The target is phosphoglycolate phosphatase from Bacteroidota.

Target sequence: MNLIVFDIDGTLTDSVEIHIGAFRKALKILGVKEEGFNFKTYKHHTDSYISKVIYEEHVQKPFDAEVQAQFGNILFSEINQHKIEEIKGASQLIQNLQKNKNYGICYATGSLLEPAKLKLEAIGATYDPLQLVPSNNIYERENIVSKAIENAKEFYKVEQFDKIYSIGDGLWDLKTAQNLGLEFIGIGEENEAIMRENGMKTFHIDLTTFTP

Starting binder sequence: NEIADDFAKMIPGAPEYIERLQKRAKELTKSMSPEEAEKYLKQVAERIARVHEIMPFLARLRAEALAKQ

Here is the predicted structure of the unmutated complex.
């Protein structure tokens, strides 16, 4: 059995700009007055880490579990005001993989749990809790992906996968796959140039041309 | 009060989201087996319940934002 580890925003759903806009609004609602944050400059590219660092620096109060839950609910509510479109081919690919006994699927995302579920539900994806690892309790993308793989071993009842593919749209997805020794597949034009400059070998503009 | 206005948009936005989700679910389930459709529609029902659970929270935050004026 092979495994595919999917990122969500920009990989399965056309939602990167929607998510960023909602993230900025949710920070403002929680009392962050500063604007113009460059989210690419943070040590860890996850919602849990970036929201904590920004909130604690600018609001000067602990970003504890209760504040994170409030942030997640606001973020979910901002996102659900937008129609979430799939990355072309995403829904059909997921349905095909769910019927293919040679492949397992799991989702590893820098997003918080409820926003992640919203996006998967928009494309018709079903999932077991073992198949989805969000960033709520994990700041580092490598640890999110590693946990998704270990949870997938439990869900599919295998000791190891024959091949593990990481599918993503961003530089952090590529670097995570490289550090974990996974085969990486890049999706979408936005970051194609920088991903190729950093060693990406396999690329698709969308999911209509991807066949496992 | 920009924050209160934002919440005022989110509150009616919740039933609009539910309508879009139900419509999309009808489209997506056309290509699913009965078992797949049942699992997916259960997830959709849980999502709708979650949206209803969040509505009082949004209303409370709007009221708090108005009180700060």

Every structure and every binding effect described here is computed; nothing has been measured.

True or false: R47Q is predicted to strengthen binding to the target. False; predicted binding is essentially unchanged, so the starting design stays as the baseline. Arg47 sits on the binder's second helix, where it forms salt bridges with the target's Glu114 and Glu121 and packs against Phe76. Gln47 is neutral, so both salt bridges go, though it still hydrogen-bonds Glu121 and touches Phe76. The binder's Arg50 now pairs with Glu114, which may make up for the lost charge.

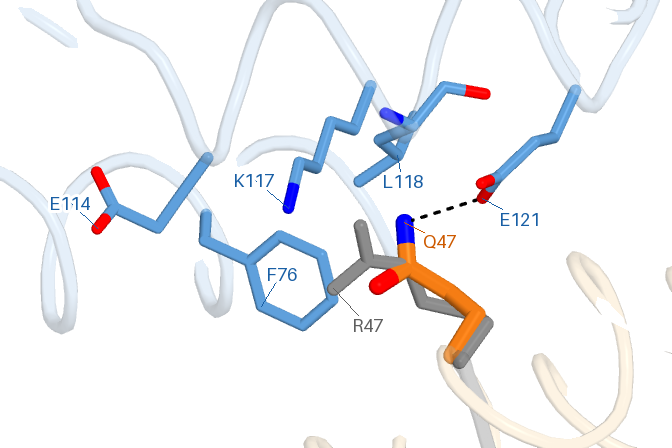
Close-up of R47Q, with the old side chain in gray, the new one in orange, and the target's Phe76, Glu114, Lys117, Leu118 and Glu121 in blue. In every panel, a dashed line is a polar contact in that particular model; a bond that most other predictions lack is treated as absent in the text.

F57D: keep or toss, going by predicted binding? Toss; binding is expected to be far worse, and the baseline is unchanged. Phe57, on the second helix, lies against Gln70, Asn73 and Ile74 of the target. Asp57 keeps only a faint contact with Gln70. A small, charged side chain probably cannot replace a large aromatic one beside a greasy residue like Ile74. A new salt bridge between the binder's Arg50 and the target's Glu114 does not rescue the design.

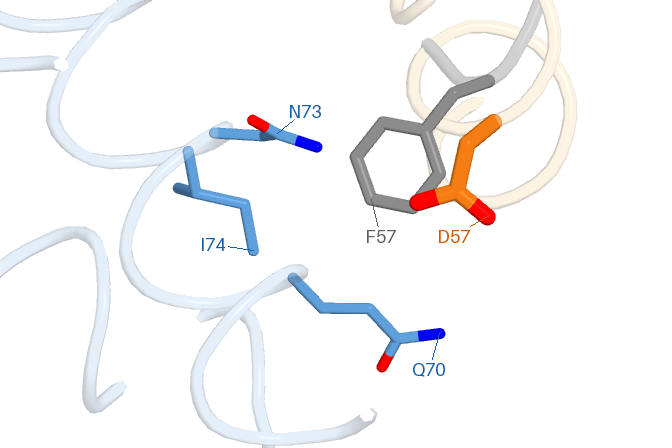
Close-up of F57D beside the target's Gln70, Asn73 and Ile74.

Can you tell me whether E16G together with Q43E is predicted to improve or worsen binding to the target? Worsen it, so neither substitution is kept. Glu16, on the first helix, has no steady contact with the target before or after. Gln43, on the second, hydrogen-bonds the target's backbone at Ala125 and Tyr127 and packs on Thr126 and Tyr127. Glu43 loses all of that and rests on Pro129 instead, while the whole binder shifts in its modelled pose. The lost hydrogen bonds are a likely factor, but the two substitutions were not tested apart.

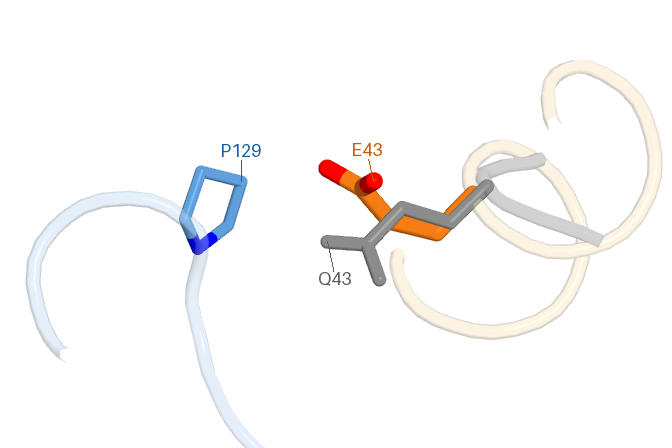
Close-up of Q43E beside the target's Pro129, with the old binder laid onto the new pose.

I would appreciate it if you could let me know whether the pair K23E and L28M tends to improve or spoil predicted binding. It tends to spoil it: the pair is modelled as worse than the baseline, which stands. Both residues are on the first helix. Position 23 has no steady target contact either way. Leu28 packs on the target's Ile123, whereas Met28 moves to Gly124. Swapping a greasy neighbor for a glycine, which has no side chain, may cost some packing, though K23E could also play a part.

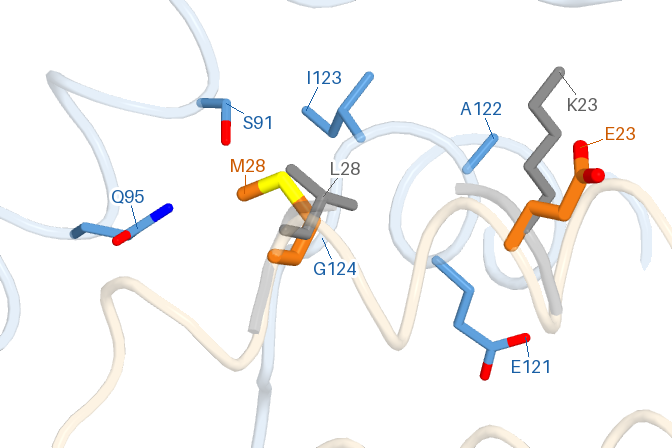
Close-up of K23E and L28M, with the target's Ser91, Gln95, Glu121, Ala122, Ile123 and Gly124.

True or false: E2V plus R47Y makes the design a weaker predicted binder of the target. True, and by a large margin, so the baseline holds. At the start of the first helix, Glu2 forms a salt bridge with the target's Lys28; Val2 has no steady contact. On the second helix, Tyr47 still packs on Phe76 and Glu121 and adds Leu118, but it cannot form Arg47's salt bridges with Glu114 and Glu121. Losing charge pairs at both sites probably hurts, and the step cannot say which site matters more.

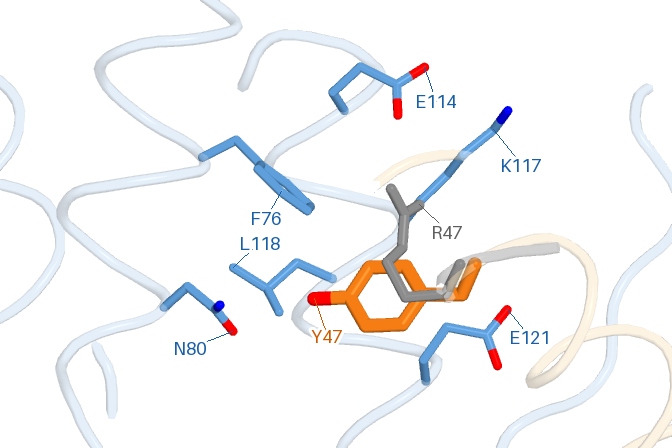
Close-up of R47Y beside the target's Phe76, Asn80, Glu114, Lys117, Leu118 and Glu121.

Assume K9L and F57Q were introduced together. Is binding to the target predicted to drop? Yes, and steeply; the baseline stays put. Lys9, on the first helix, only grazes the target's Gln81, and Leu9 gains a hydrogen bond to it through its own backbone. Gln57 trades the aromatic packing on Gln70, Asn73 and Ile74 for one hydrogen bond to Asn73. That exchange looks poor, in line with F57D, although K9L may contribute. The first helix also loses contacts, including the binder's Ile3 against the target's Ile29.

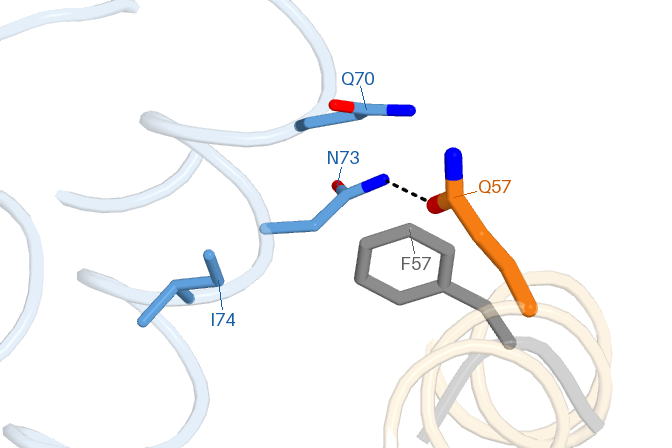
Close-up of F57Q beside the target's Gln70, Asn73 and Ile74.

True or false: R50T with V51R is predicted to strengthen binding to the target. False; binding is predicted to get far weaker, and the baseline does not move. These neighbors lie on the second helix. Arg50 hydrogen-bonds the target's Asn73, and Val51 packs on Phe76. With both changed, the modelling settles on no reliable placement for the binder, so there are no new contacts to compare. Putting a charged arginine where a small greasy side chain met Phe76 is one plausible cause, but the pair is not separated here.

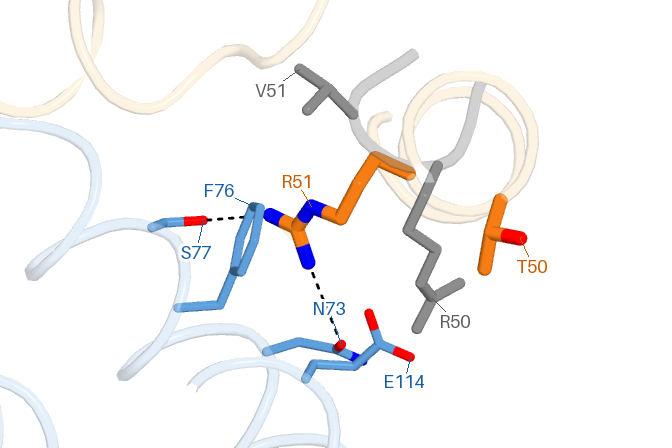
Close-up of R50T and V51R, with the target's Asn73, Phe76, Ser77 and Glu114.

I54L and L58I: keep or toss, on predicted binding? Toss; the double substitution is expected to bind far worse, so both positions revert. Ile54 packs on the target's Asn73 and Phe76, and Leu58 on Ser77, all from the second helix. Leu54 and Ile58 touch exactly the same residues, and the binder's Arg50 even gains a salt bridge with Glu114. The listed contacts therefore don't explain the size of the drop. Leucine and isoleucine do differ in shape, so fit may be involved, but that is only a guess.

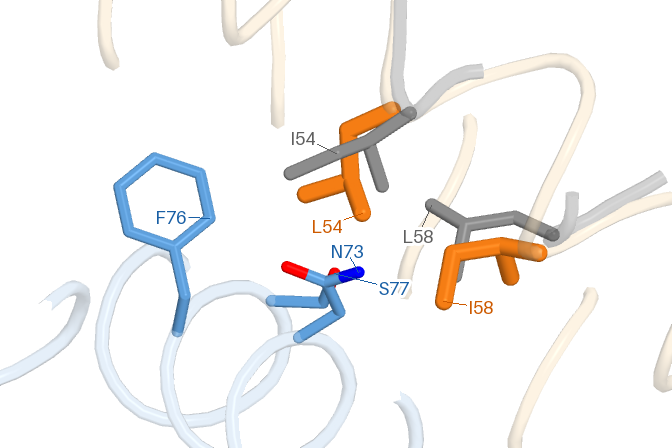
Close-up of I54L and L58I beside the target's Asn73, Phe76 and Ser77.

Can you tell me whether L61I is predicted to improve or worsen binding to the target? Worsen it, and the baseline remains. Leu61, towards the end of the second helix, packs on the target's Ile74. Ile61 is just as greasy and the same size but differently branched, and it has no steady contact there. The change of shape seems enough to lose this greasy pairing. Elsewhere, the binder's Met10 also lets go of the target's Gln81.

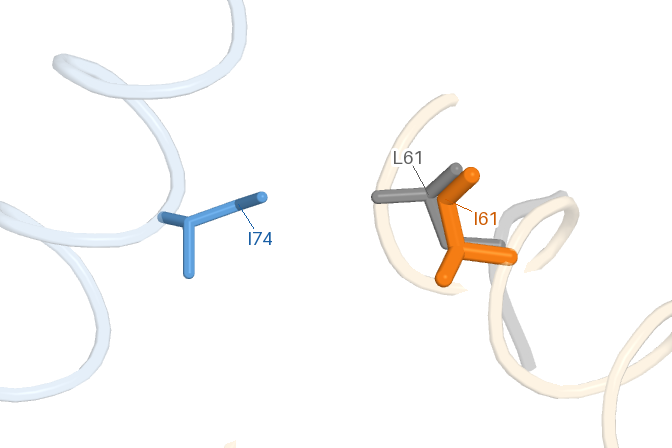
Close-up of L61I beside the target's Ile74.

I would appreciate it if you could let me know whether the R50K substitution tends to improve or spoil predicted binding to the target. It seems to do neither: the design is modelled as about level with the baseline, which is kept. Lys50 holds on to Arg50's hydrogen bond with the target's Asn73 and also packs on Phe76 and Glu114. Both side chains are long and positively charged, which probably explains why one can stand in for the other on this stretch of the second helix.

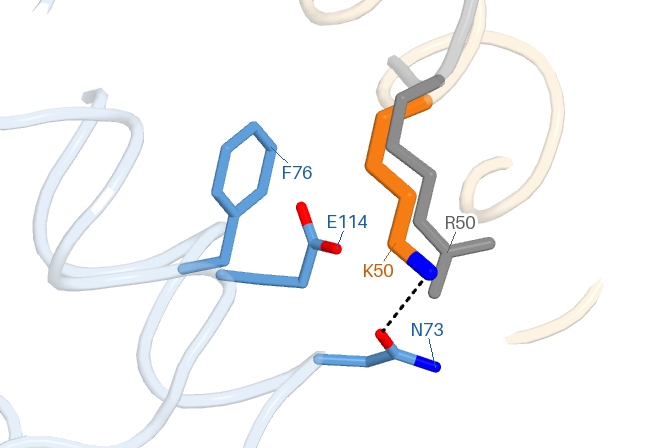
Close-up of R50K beside the target's Asn73, Phe76 and Glu114.

True or false: Y17F makes the design a weaker predicted binder of the target. True, it is expected to be weaker, so Tyr17 stays in the baseline. This first-helix residue packs on the target's Phe76, Asn80 and Leu118. Phe17 keeps Asn80 and Leu118 but loses Phe76. The substitution removes only a hydroxyl group, so that polar group probably matters here, even though no hydrogen bond from it appears in the baseline model. The binder's Arg20 also loses its hydrogen bond to the backbone of the target's His82.

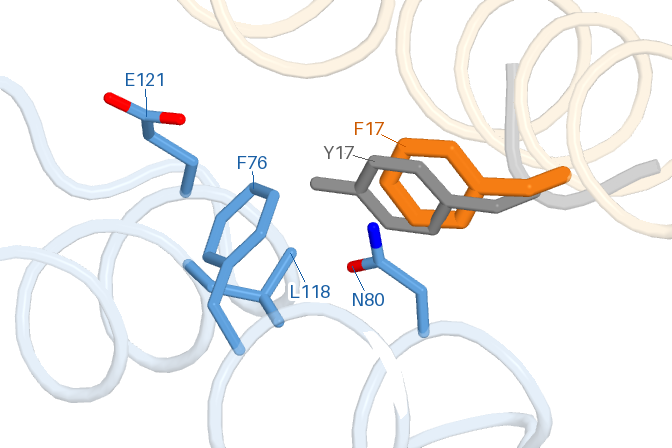
Close-up of Y17F beside the target's Phe76, Asn80, Leu118 and Glu121.

Assume D6F and Y17D were introduced together. Is binding to the target predicted to drop? Yes, by a wide margin, and the baseline is untouched. Both sit on the first helix. Asp6 lies uncomfortably near the target's Glu78, a like charge; Phe6 instead packs on Lys25, Ile29, Ile74 and Glu78. Asp17, however, has no steady contact, so Tyr17's packing on Phe76, Asn80 and Leu118 is gone. Losing that aromatic ring probably outweighs what Phe6 gains, though the step does not test them singly.

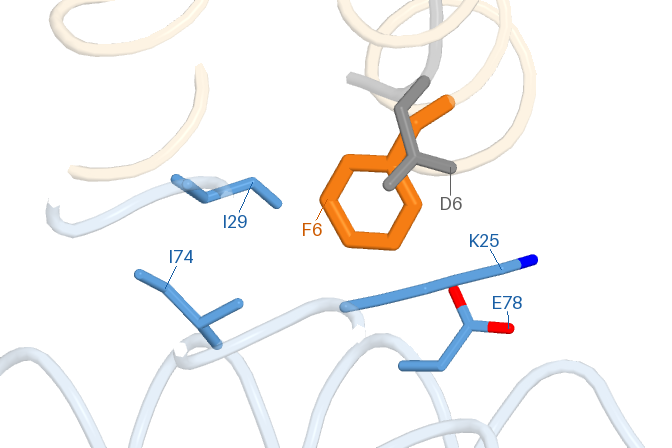
Close-up of D6F beside the target's Lys25, Ile29, Ile74 and Glu78.

True or false: K9D with S31A is predicted to strengthen binding to the target. False; predicted binding gets weaker, and neither substitution is carried forward. Position 9 grazes the target's Gln81 before and after. Ser31, at the far end of the first helix, hydrogen-bonds Gln95; Ala31 has no polar group to do so and only brushes past it. That loss may contribute, as may the reversed charge at position 9. The binder's Asp6 gains a salt bridge with the target's Lys28, while its Ile3 loses Ile29.

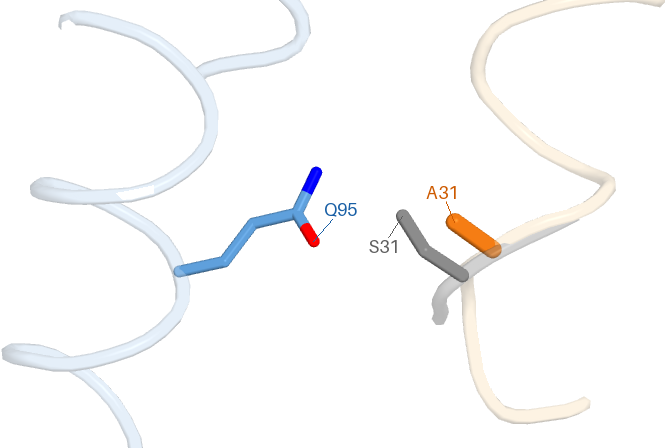
Close-up of S31A beside the target's Gln95.

Y40V: keep or toss, by predicted binding? Toss; binding is expected to be far worse, so Tyr40 remains in the baseline. From the second helix, Tyr40 packs on the target's Glu121, Gly124 and Thr126 and hydrogen-bonds the backbone of Glu121. Val40 manages only a light touch on Thr126. Valine is much smaller and has no hydroxyl, so it likely cannot fill the space or make the hydrogen bond. The binder's Ile3 and Leu28 lose their packing too.

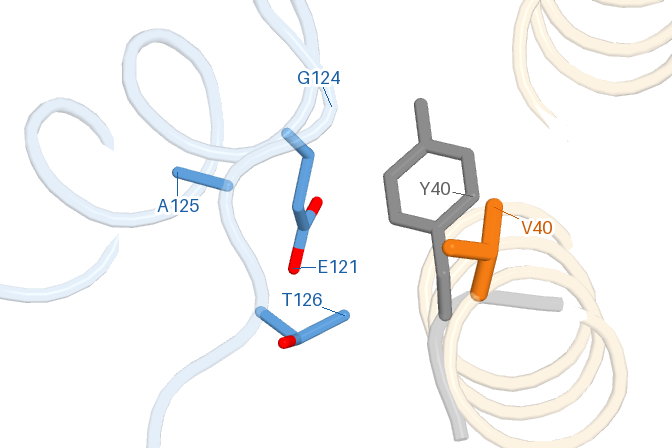
Close-up of Y40V beside the target's Glu121, Gly124, Ala125 and Thr126.

Can you tell me whether L28E is predicted to improve or worsen binding to the target? Worsen it, severely; the baseline keeps Leu28. That leucine packs on the target's Ile123, and Glu28 has no steady contact at all. A charged side chain is a poor match for a greasy isoleucine, which probably accounts for part of the drop. The surroundings loosen as well: the binder's Ser31, Met32 and Tyr40 lose contacts with Gln95, Gly124 and the backbone of Glu121, respectively.

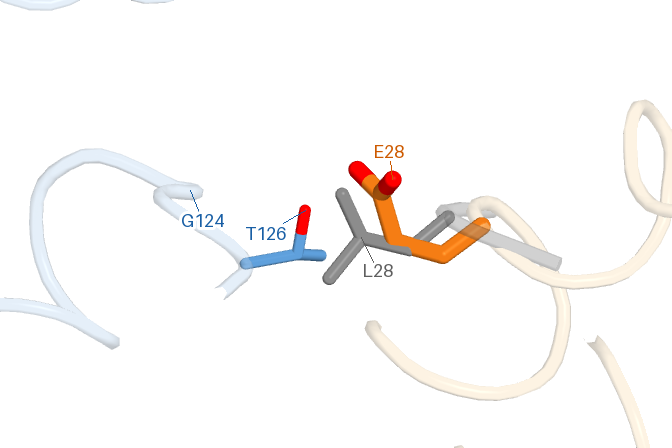
Close-up of L28E near the target's Gly124 and Thr126, with the old binder laid onto the new pose.

I would appreciate it if you could let me know whether the I3A substitution tends to improve or spoil predicted binding to the target. It tends to spoil it, and badly, so the baseline keeps Ile3. Near the start of the first helix, Ile3 packs on the target's Ile29. Ala3 makes no steady contact, most likely because its side chain is too small to reach across. The binder's Glu2 also ends up close to Glu35 of the target, a like charge.

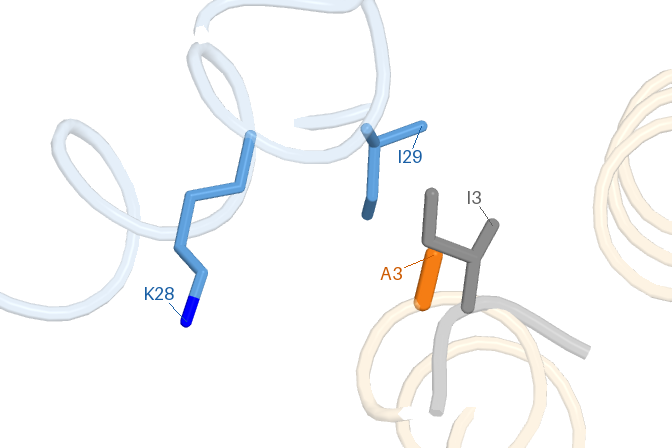
Close-up of I3A beside the target's Lys28 and Ile29.

True or false: K9R makes the design a weaker predicted binder of the target. False; it is predicted to be a stronger one, and K9R joins the baseline. The contacts do not really say why. Lys9 only grazes the target's Gln81, and Arg9 comes near Lys25, a like charge that should not help by itself. The binder's Arg50 gains a salt bridge with Glu114, but the same bridge appears in several designs predicted to be worse, so it is weak evidence.

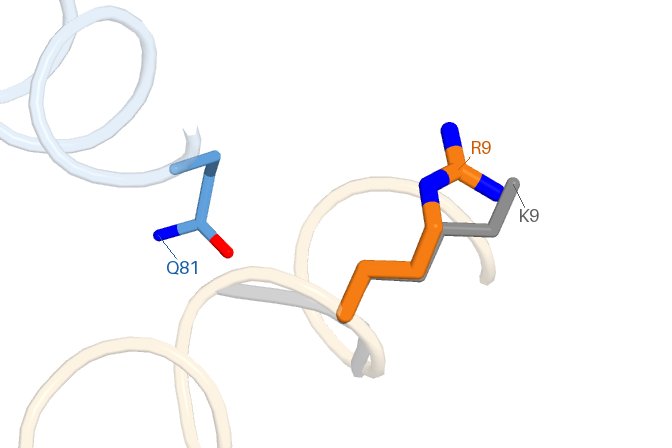
Close-up of K9R beside the target's Gln81.

Assume A14L and R47Q were added to the baseline that now carries Arg9. Is binding to the target predicted to drop? No, it is predicted to rise, and both substitutions are carried forward. Ala14, on the first helix, barely meets the target's Gln81, whereas Leu14 packs on Phe76. Gln47 gives up its salt bridges and packing for hydrogen bonds to Glu114 and Lys117. The pose shifts, and the binder's Asp6 now pairs with Lys25 rather than sitting near Glu78. The new greasy contact at Phe76 is a likely contributor; R47Q alone looked neutral earlier, but on a different baseline, so the credit stays shared.

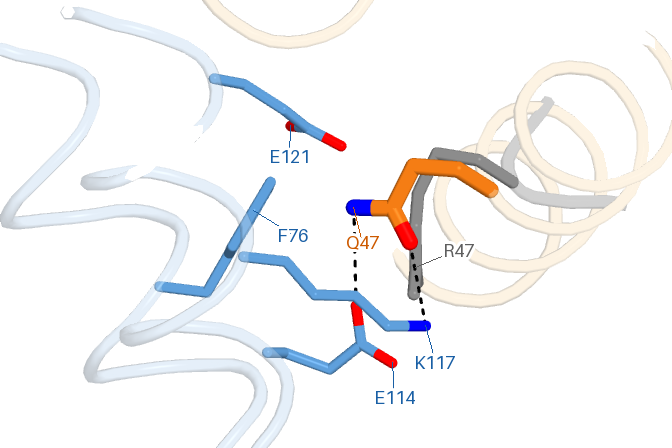
Close-up of R47Q beside the target's Phe76, Glu114, Lys117 and Glu121, with the old binder laid onto the new pose.

The best design overall is this one, carrying K9R, A14L and R47Q, and it is predicted to bind better than the starting design.

Final binder sequence: NEIADDFARMIPGLPEYIERLQKRAKELTKSMSPEEAEKYLKQVAEQIARVHEIMPFLARLRAEALAKQ

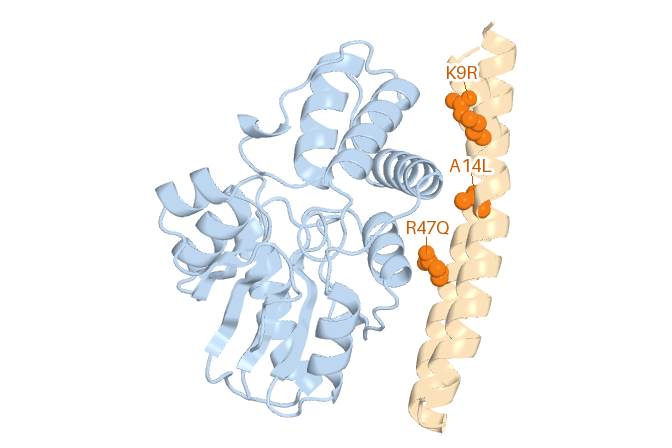
The whole final complex, with the target in pale blue, the binder in pale orange, and the side chains that differ from the start as orange spheres.

What does this target want from a binder? The predictions favor a greasy face that meets its Ile29, Phe76, Ile74 and Ile123. Ile3, Leu28 and Leu61 each look worth keeping: a smaller, charged or merely reshaped side chain is predicted to cost binding. Position 57 wants a large aromatic; Asp fails there alone, and Gln fails alongside K9L. Leu14 looks useful against Phe76, though it was only tried with R47Q. Ile54 and Leu58 are best left alone, since swapping their shapes together is predicted to hurt.

Tyrosine is favored at 17 and 40, where both the ring and its hydroxyl seem to count. Position 50 accepts Arg or Lys, long positive side chains that reach Asn73 and can sit near Glu114. Position 47 is more forgiving: Gln is tolerated, while Tyr has only been seen failing beside E2V. At position 9, Arg is favored, for reasons the contacts leave open. Gln43 and Ser31 probably earn their place through hydrogen bonds, though both were tested only in pairs. Above all, the predictions advise against placing acidic side chains where the binder meets the target's greasy patches.